# An antibody against the helical face of a WXG100 protein

How does an antibody grip a helical surface crowded with both acids and bases? Burying a charged group costs it its water, so the binder must offer polar partners in return while finding nonpolar surface to rest on. The target here is a WXG100 family type VII secretion target from Streptomyces, and the binder is an antibody Fv.

Target sequence: MGMNGADLARLRELASKFDGDANQLQGLITSLQTACNDSGGYWTGGKAQQFRAEWESLKPTFDRFVETLRDAGRAARTNADNIDHATN

Starting antibody: VH: EVQLLESGGGLVQPGGSLRLSCAASGFFFSLYEMGWVRQAPGKGLEWVSSITLFSGRAYYADSVKGRFTISRDNSKNTLYLQMNSLRAEDTAVYYCAKLDYLSGSDAMAYWGQGTLVTVSS VL: DIQMTQSPSSLSASVGDRVTITCRASQYISSYLNWYQQKPGKAPKLLIYSASSLHSGVPSRFSGSGSGTDFTLTISSLQPEDFATYYCQQTRNYPWTFGQGTKVEIK

The two are predicted to dock like this:
């Protein structure tokens, strides 16, 4: 009834996928924040200010997703570790 | 360059309160979990508390639960530790730390210089 | 709570020596083990994360190994700047816990 070695390995791969994609999303947010900050040096005026303000209002949603993806990765890994420990 | 600067330490009587602050710069603060670690004079390191980047879920060492509250203000790039009902055993240097999520685990990758809290009569 | 036991508590070594420090967890912690270096009057510095991964900027003479409950930090050729106290830390379960520390002194 327990997972075999191949199934356990696939569960650990799932955990790693969520961890990796959470880190990629963090990198994307960092890249976009940097680009928005830098735009102040070449783009000014009311529309520029509005664009940057809209990004600042959107960013918290992406920050939440980073946390959520990491929580999912941790959950998958905890299950893999518990199953592994229970069957050895 | 990551910089963490603690403040708010000092001398306080047992039963008193202090609030520690940690000013962060050189990284986008809201993307990182943060924590506090303390070290009593001549002793080892003790994890005190950690807080998540968005929801503010907080975790505490048993020795401080119910007396200490970790919080963060992402708009000010500042981490806080509210310490109430202080005891002599809370005397320590308190370090602020930035947590990195590395290979699926948390690590305290960058630390401040620490601020001394002394609890004595 | 997961207790972390380091050994030895202290050691004396000469420049150029190979130094090995061990850390044992009271429970299975997979590879959720970090190593830190601390010099007197200074904040700790991350050396190794996830048991064996070298943090950015850390010299390659430092290495970590182990998984489960038994972990090792090795300094392949001790340098003058490596005289310090070393701590392991588990991050598998809250509360996160450190070992007692290992002081590496000049002989």

The structures and binding effects described here all come from computation, and none is measured. Residues are numbered sequentially along each chain. Each candidate is compared with the parent, meaning the best design so far.

## The flanks of the site

True or false: heavy-chain Gly104Ser + light-chain Arg92Asn is predicted to bind less tightly than the parent.

True, by a wide margin. In the parent, the heavy-chain Gly104 backbone hydrogen-bonds to target Arg77, and light-chain Arg92 to target Asn82. The candidate cannot be placed reliably on the target. Serine may constrain the loop, or asparagine may be too short to reach.

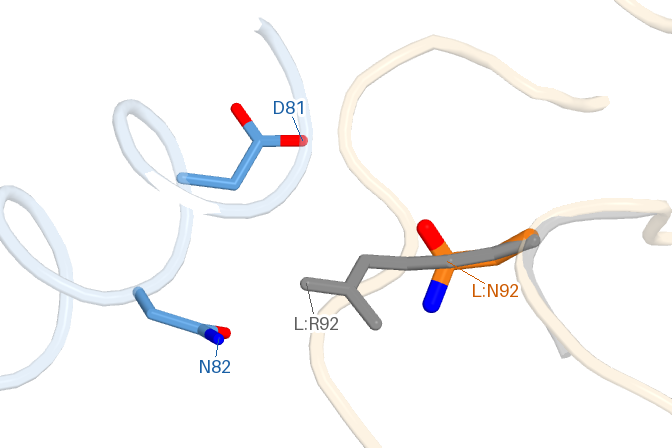
Light-chain Arg92Asn, laid onto the parent's pose near target Asp81 and Asn82, with the old side chain gray, the new one orange and the target blue. These views use one predicted model apiece and draw its polar contacts as dashes; a bond that most other predictions lack is treated as absent in the text.

Does heavy-chain Phe28Leu + Ser30Lys impair predicted binding?

Yes, severely. The parent's Phe28 rests on target Thr30 and Gln33, while its Ser30 hydrogen-bonds to target Lys59 and Asp63. No dependable complex emerges. Leucine offers less surface than a ring, and lysine may crowd the site or repel target Lys59.

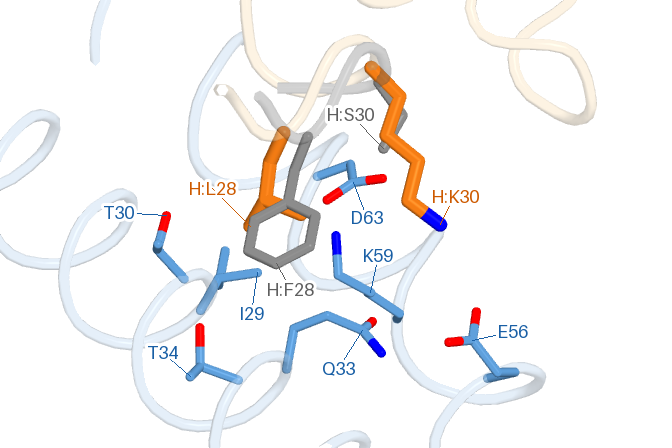
Heavy-chain Phe28Leu + Ser30Lys near target Thr30, Gln33, Lys59 and Asp63.

## The heavy-chain loops around target Glu67 and Arg70

Would heavy-chain Phe54Ala + Ser55Tyr be expected to disrupt binding?

No, predicted binding improves, and this candidate becomes the parent. Alanine gives up phenylalanine's contact with target Pro60 but still touches Asp63 and Arg64. Tyrosine trades serine's side-chain hydrogen bond to target Glu67 for one to Thr68, and lies against Arg64 and Glu67. Both backbones stay bonded to target Glu67. The ring may be better placed at 55, where it can cover the nonpolar stems of charged side chains.

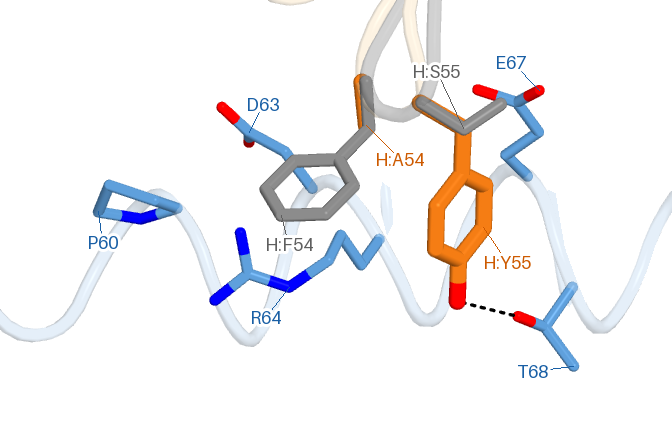
Heavy-chain Phe54Ala + Ser55Tyr with target Pro60, Asp63, Arg64, Glu67 and Thr68.

Does heavy-chain Thr52Ser + Tyr101Phe weaken or strengthen the modelled association?

It weakens it greatly, leaving the binding pose uncertain. The parent's Thr52 touches and hydrogen-bonds to target Glu67, while its Tyr101 lies against target Asp19 and Arg70 and hydrogen-bonds to Asp19. The mutations remove a methyl and a hydroxyl, respectively, and either loss could matter.

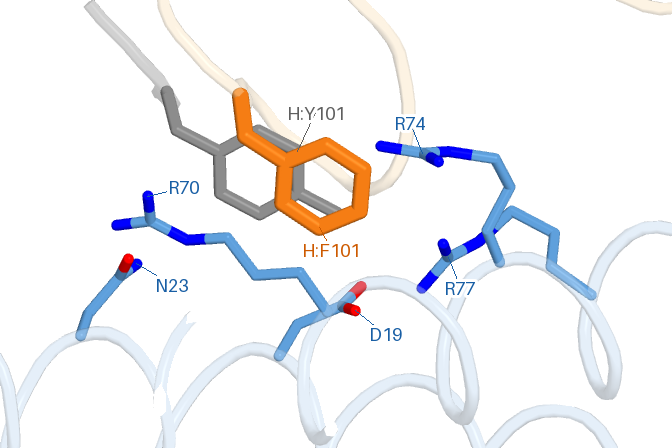
Heavy-chain Tyr101Phe near target Asp19, Arg70, Arg74 and Arg77.

True or false: heavy-chain Tyr55Asn + Tyr101Phe would boost predicted affinity.

False; it falls sharply, again without a credible pose. Asparagine lacks the ring that covers target Arg64 and Glu67, and phenylalanine lacks the hydroxyl for target Asp19. A second setback with Tyr101Phe casts suspicion on it, though it is never tested alone.

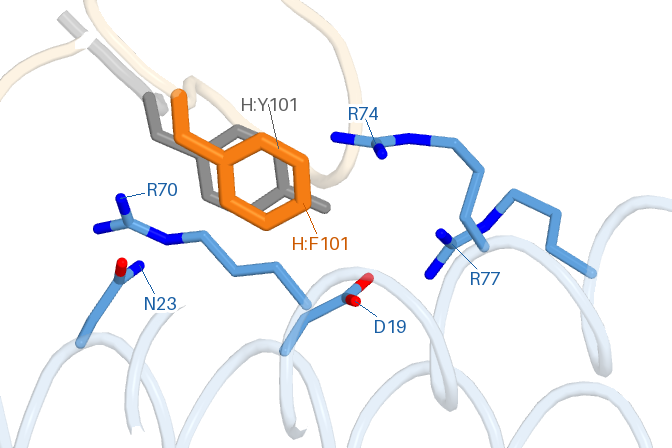
Heavy-chain Tyr101Phe, from the candidate also carrying Tyr55Asn, near target Asp19 and Arg70.

How does heavy-chain Leu31Phe + Leu53Pro compare with the parent?

It is predicted to outperform the parent and replaces it. Phenylalanine loses leucine's backbone hydrogen bond to target Gln26, but still touches Gln26 and Ile29 and now reaches Val66, plausibly filling a hydrophobic patch. Proline keeps the contact with target Glu67 and may stiffen the loop. New hydrogen bonds join heavy-chain Tyr32 to target Gln26, heavy-chain Tyr101 to target Arg77, and light-chain Ser30 to target Asp81.

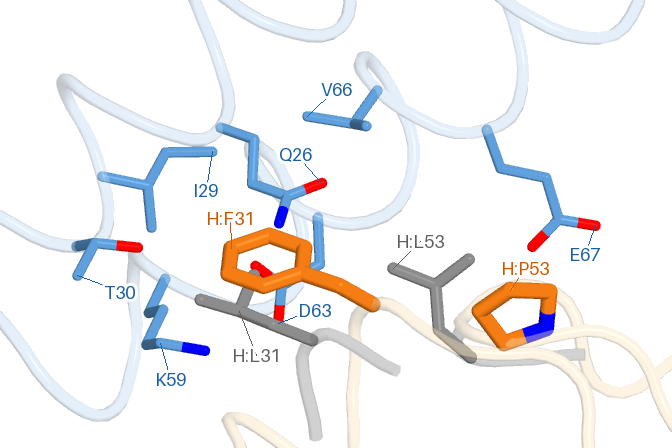
Heavy-chain Leu31Phe + Leu53Pro with target Gln26, Ile29, Val66 and Glu67.

## From target Gln33 across to Arg77

True or false: heavy-chain Phe28Trp + Leu99Ile is predicted to bind less tightly than the parent.

False; modelled binding is tighter, and both mutations are carried forward. By now the parent's Phe28 touches only target Thr30, whereas the larger tryptophan spans Thr30 and Gln33. Heavy-chain Phe31 also gains target Thr30, although heavy-chain Tyr32 loses its bond to target Gln26. Neither residue at 99 makes lasting target contact, so any contribution there is probably indirect.

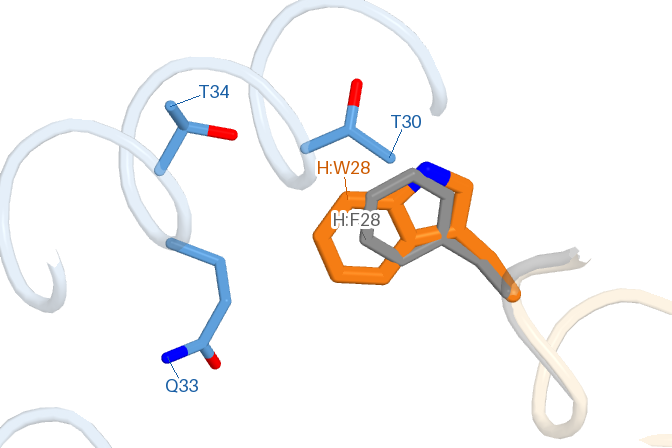
Heavy-chain Phe28Trp beside target Thr30, Gln33 and Thr34.

Does heavy-chain Trp28Lys + Tyr101Trp impair predicted binding?

Yes, badly. Lysine only grazes target Thr30. Tryptophan at 101 still covers target Asp19 and Arg70, but loses the contact with Arg74 and the hydrogen bonds to Asp19 and Arg77, so a bigger ring seems no substitute for tyrosine. Heavy-chain Phe31 also slips off target Thr30 and Val66.

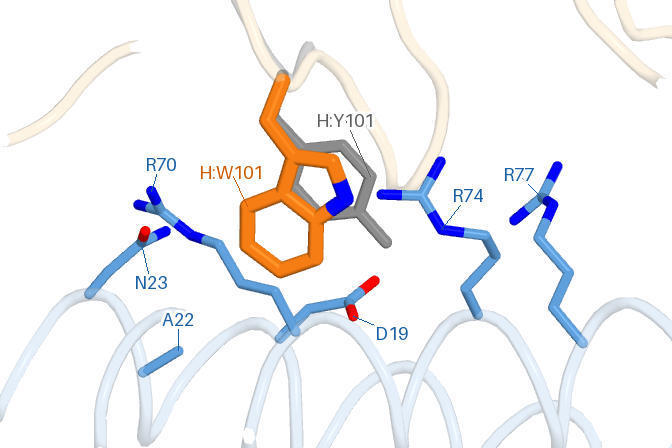
Heavy-chain Tyr101Trp among target Asp19, Arg70, Arg74 and Arg77.

Would heavy-chain Ser30Tyr + Tyr101Lys be expected to disrupt binding?

Yes, the predicted loss is large, and no convincing complex forms. Tyrosine may be too bulky where serine bridges target Lys59 and Asp63. Lysine at 101 could pair with target Asp19, but would bring positive charge close to Arg70, Arg74 and Arg77.

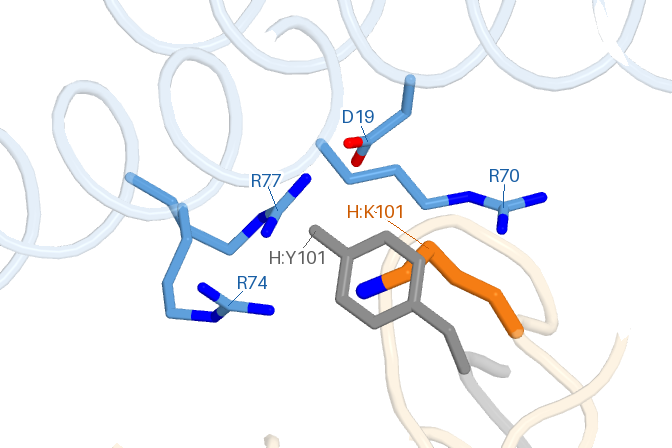
Heavy-chain Tyr101Lys near target Asp19, Arg70, Arg74 and Arg77.

Does heavy-chain Pro53Tyr + Tyr55Glu weaken or strengthen the modelled association?

It weakens it drastically, and the pose is unresolved. Both parent residues lie against target Glu67. Tyrosine at 53 may crowd the loop, while glutamate at 55 replaces a ring with a charge likely to repel that acid.

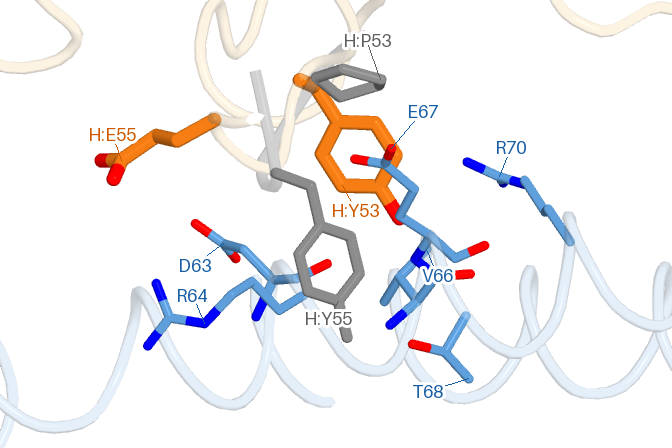
Heavy-chain Pro53Tyr + Tyr55Glu, laid onto the parent's pose near target Arg64, Glu67 and Thr68.

## Across the heavy and light chains

True or false: heavy-chain Tyr55Thr + light-chain Tyr32Ile would boost predicted affinity.

False; it goes down. Threonine still touches target Arg64 and Glu67, but its side chain bonds to Glu67 instead of Thr68, much as the original serine does. Isoleucine cannot make light-chain Tyr32's hydrogen bond to target Asp81 and has no lasting contact. Either change could explain the decline.

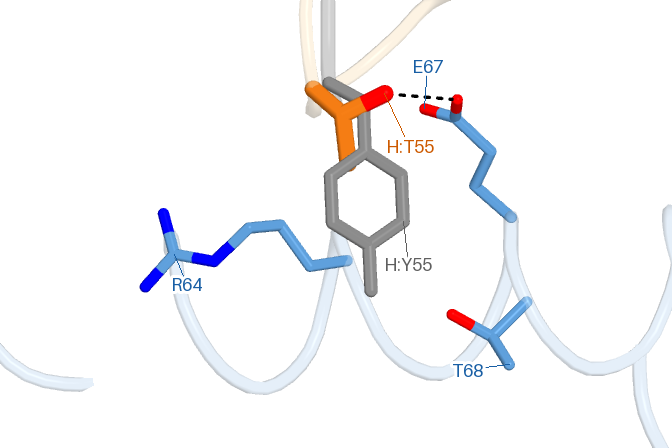
Heavy-chain Tyr55Thr with target Arg64, Glu67 and Thr68.

How does heavy-chain Tyr101Gly + Gly104Asp compare with the parent?

It is predicted to fall far short. Glycine at 101 abandons tyrosine's hydrogen bonds and packing, merely brushing target Arg70. Aspartate might seem a natural partner for target Arg77, yet it hardly touches it, like the glycine it replaces. Heavy-chain Phe31 also loses target Asp63 and Val66.

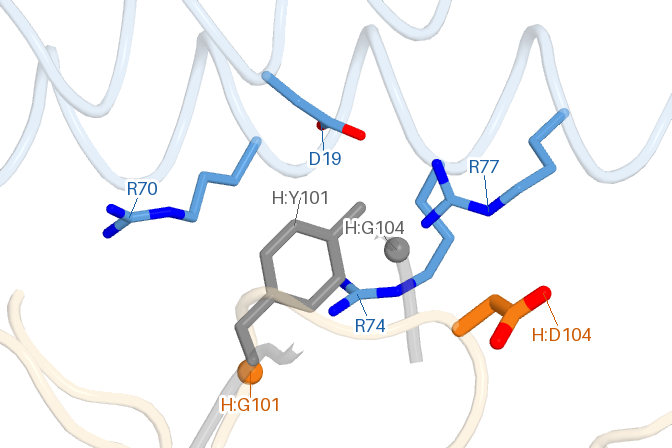
Heavy-chain Tyr101Gly + Gly104Asp near target Asp19, Arg70, Arg74 and Arg77.

True or false: heavy-chain Ser30Thr + Phe31Ala is predicted to bind less tightly than the parent.

True, much less tightly. Threonine keeps the hydrogen bond to target Lys59 but not Asp63. Alanine reaches only target Gln26, whereas phenylalanine also covers Ile29, Thr30, Asp63 and Val66. Uncovering that partly hydrophobic patch is a likely cost.

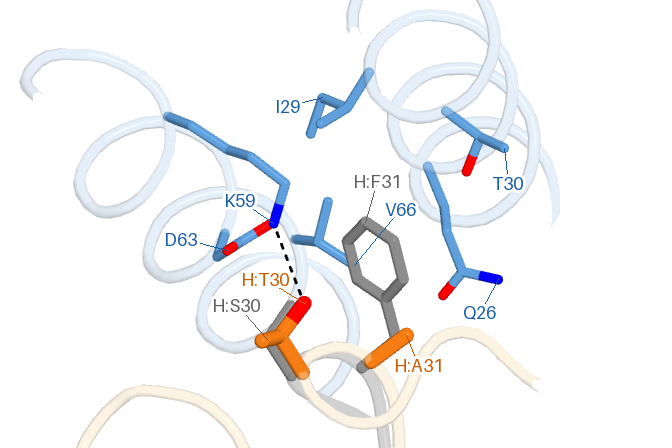
Heavy-chain Ser30Thr + Phe31Ala with target Gln26, Ile29, Lys59, Asp63 and Val66.

Does heavy-chain Tyr101Asp + light-chain Tyr28Lys impair predicted binding?

Yes, heavily, with no trustworthy pose. Aspartate could attract the target's arginines, but it has no ring and may repel target Asp19. Lysine removes the light-chain ring that rests on target His85.

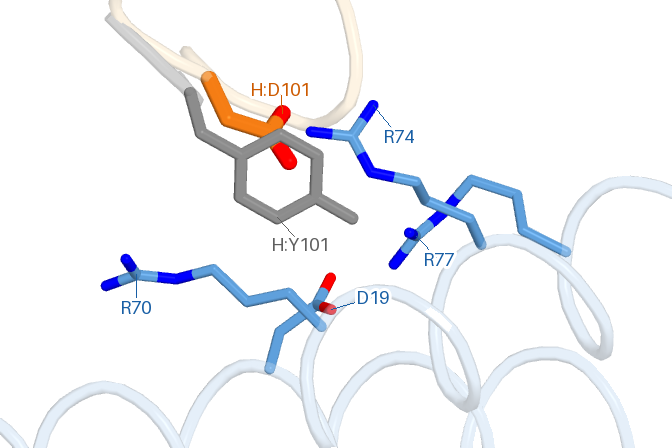
Heavy-chain Tyr101Asp, laid onto the parent's pose near target Asp19, Arg70, Arg74 and Arg77.

Would heavy-chain Tyr32Lys + light-chain Tyr28Trp be expected to disrupt binding?

No, predicted binding is about level, and the parent stays. Heavy-chain Tyr32 only skims target Gln26, so lysine's lack of contact may cost little. Tryptophan keeps the contact with target His85, hydrogen-bonds to it and reaches Asp81. These gains may be offset as heavy-chain Tyr101 leaves target Arg70 and light-chain Ser30 loses its bond to target Asp81.

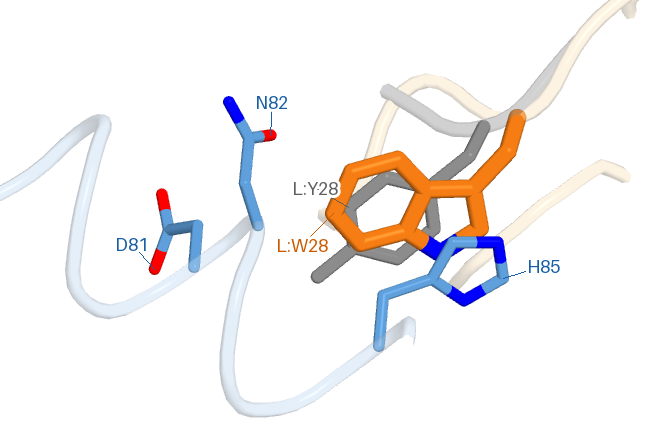
Light-chain Tyr28Trp beside target Asp81, Asn82 and His85.

Does heavy-chain Trp28Phe + Pro53Leu weaken or strengthen the modelled association?

It weakens it greatly, and no reliable pose is found. Both mutations restore starting residues, which earlier touch target Thr30 and Glu67 respectively, so contacts alone do not explain this. Perhaps leucine at 53 no longer fits alongside the other changes, such as heavy-chain Phe31.

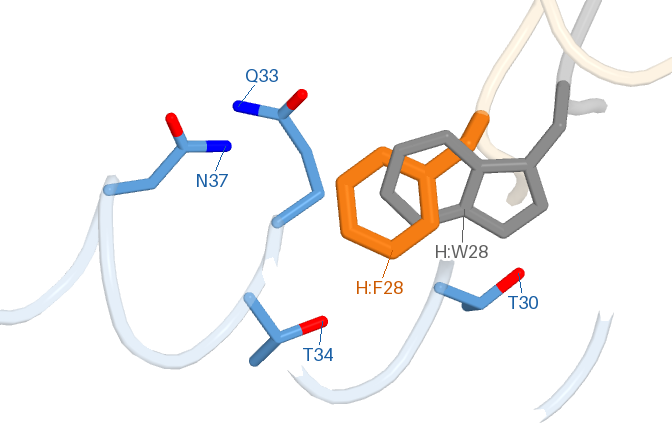
Heavy-chain Trp28Phe near target Thr30, Gln33 and Thr34.

True or false: heavy-chain Tyr55Arg + light-chain Tyr32Phe would boost predicted affinity.

False; it drops steeply, and the placement is uncertain. Arginine could pair with target Glu67 but may be repelled by Arg64. Phenylalanine lacks the hydroxyl needed for light-chain Tyr32's bond to target Asp81.

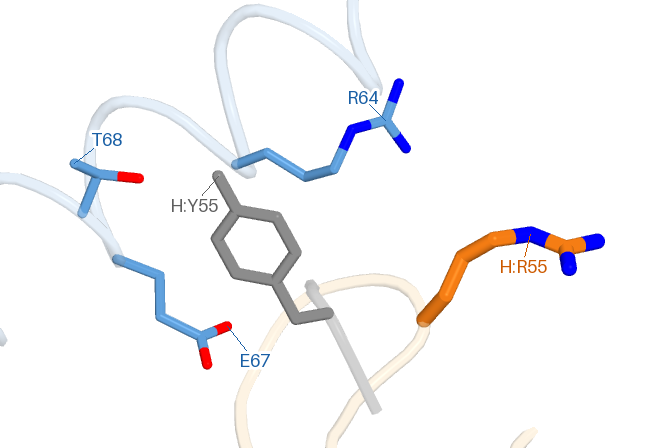
Heavy-chain Tyr55Arg, laid onto the parent's pose near target Arg64, Glu67 and Thr68.

How does heavy-chain Trp28Gln + Tyr55Gln compare with the parent?

It is predicted to underperform. Glutamine at 55 preserves tyrosine's contacts, including the hydrogen bond to target Thr68, and adds one to the Arg64 backbone. Glutamine at 28, however, leaves target Thr30 and Gln33 and only brushes Lys59, while heavy-chain Phe31 loses target Thr30 and Val66. This points toward the missing tryptophan without isolating it.

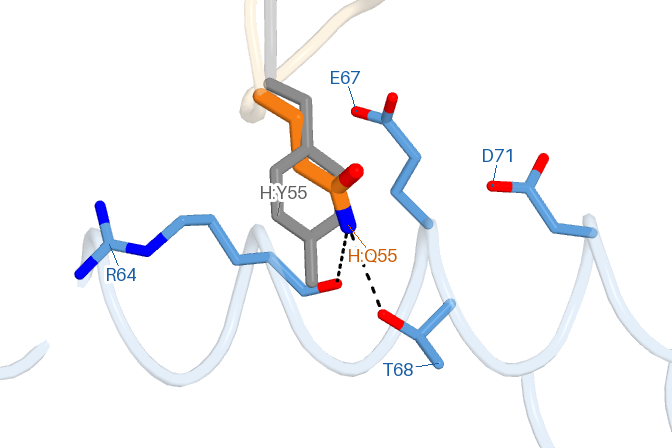
Heavy-chain Trp28Gln + Tyr55Gln, showing only position 55, with target Arg64, Glu67, Thr68 and Asp71.

## What this surface asks of a binder

The best design carries heavy-chain Phe28Trp + Leu31Phe + Leu53Pro + Phe54Ala + Ser55Tyr + Leu99Ile, with the light chain unchanged. It is predicted to bind far better than the starting antibody, and its interface is modelled with confidence.

Final antibody: VH: EVQLLESGGGLVQPGGSLRLSCAASGFWFSFYEMGWVRQAPGKGLEWVSSITPAYGRAYYADSVKGRFTISRDNSKNTLYLQMNSLRAEDTAVYYCAKIDYLSGSDAMAYWGQGTLVTVSS VL: DIQMTQSPSSLSASVGDRVTITCRASQYISSYLNWYQQKPGKAPKLLIYSASSLHSGVPSRFSGSGSGTDFTLTISSLQPEDFATYYCQQTRNYPWTFGQGTKVEIK

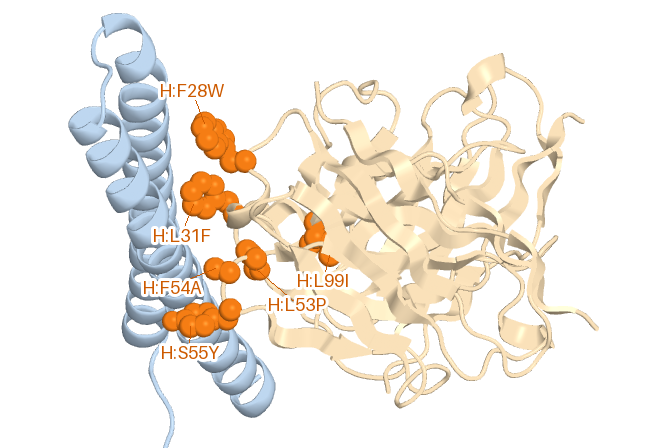
The whole final complex, with the target pale blue, the antibody pale orange and side chains that differ from the start as orange spheres.

Because mutations come in pairs, preferences at single positions remain inferences. In the heavy chain, the predictions favor a broad ring at 28 over target Thr30 and Gln33, phenylalanine at 31 over target Ile29 and Val66, and a small serine at 30 bridging target Lys59 and Asp63. Around target Glu67, they favor heavy-chain Thr52, compact Pro53 and Ala54, and Tyr55 reaching target Thr68. Heavy-chain Tyr101 offers both a ring and a hydroxyl to the target's Asp19 and nearby arginines, and every candidate replacing it fares far worse.

The favored design also keeps salt bridges from heavy-chain Arg57 to target Glu67 and Asp71, and from heavy-chain Asp106 to target Arg74, though neither residue is varied. The light chain supplies a ring at 28 for target His85, hydroxyls at 30 and 32 for target Asp81, and Arg92 for target Asn82.

The predictions argue against shrinking the heavy-chain rings at 28 and 31, enlarging heavy-chain Ser30 or Pro53, and removing the hydroxyl of heavy-chain Tyr101 or light-chain Tyr32. They also disfavor new charges at heavy-chain 30, 55 and 101, where the target presents an acid and a base side by side.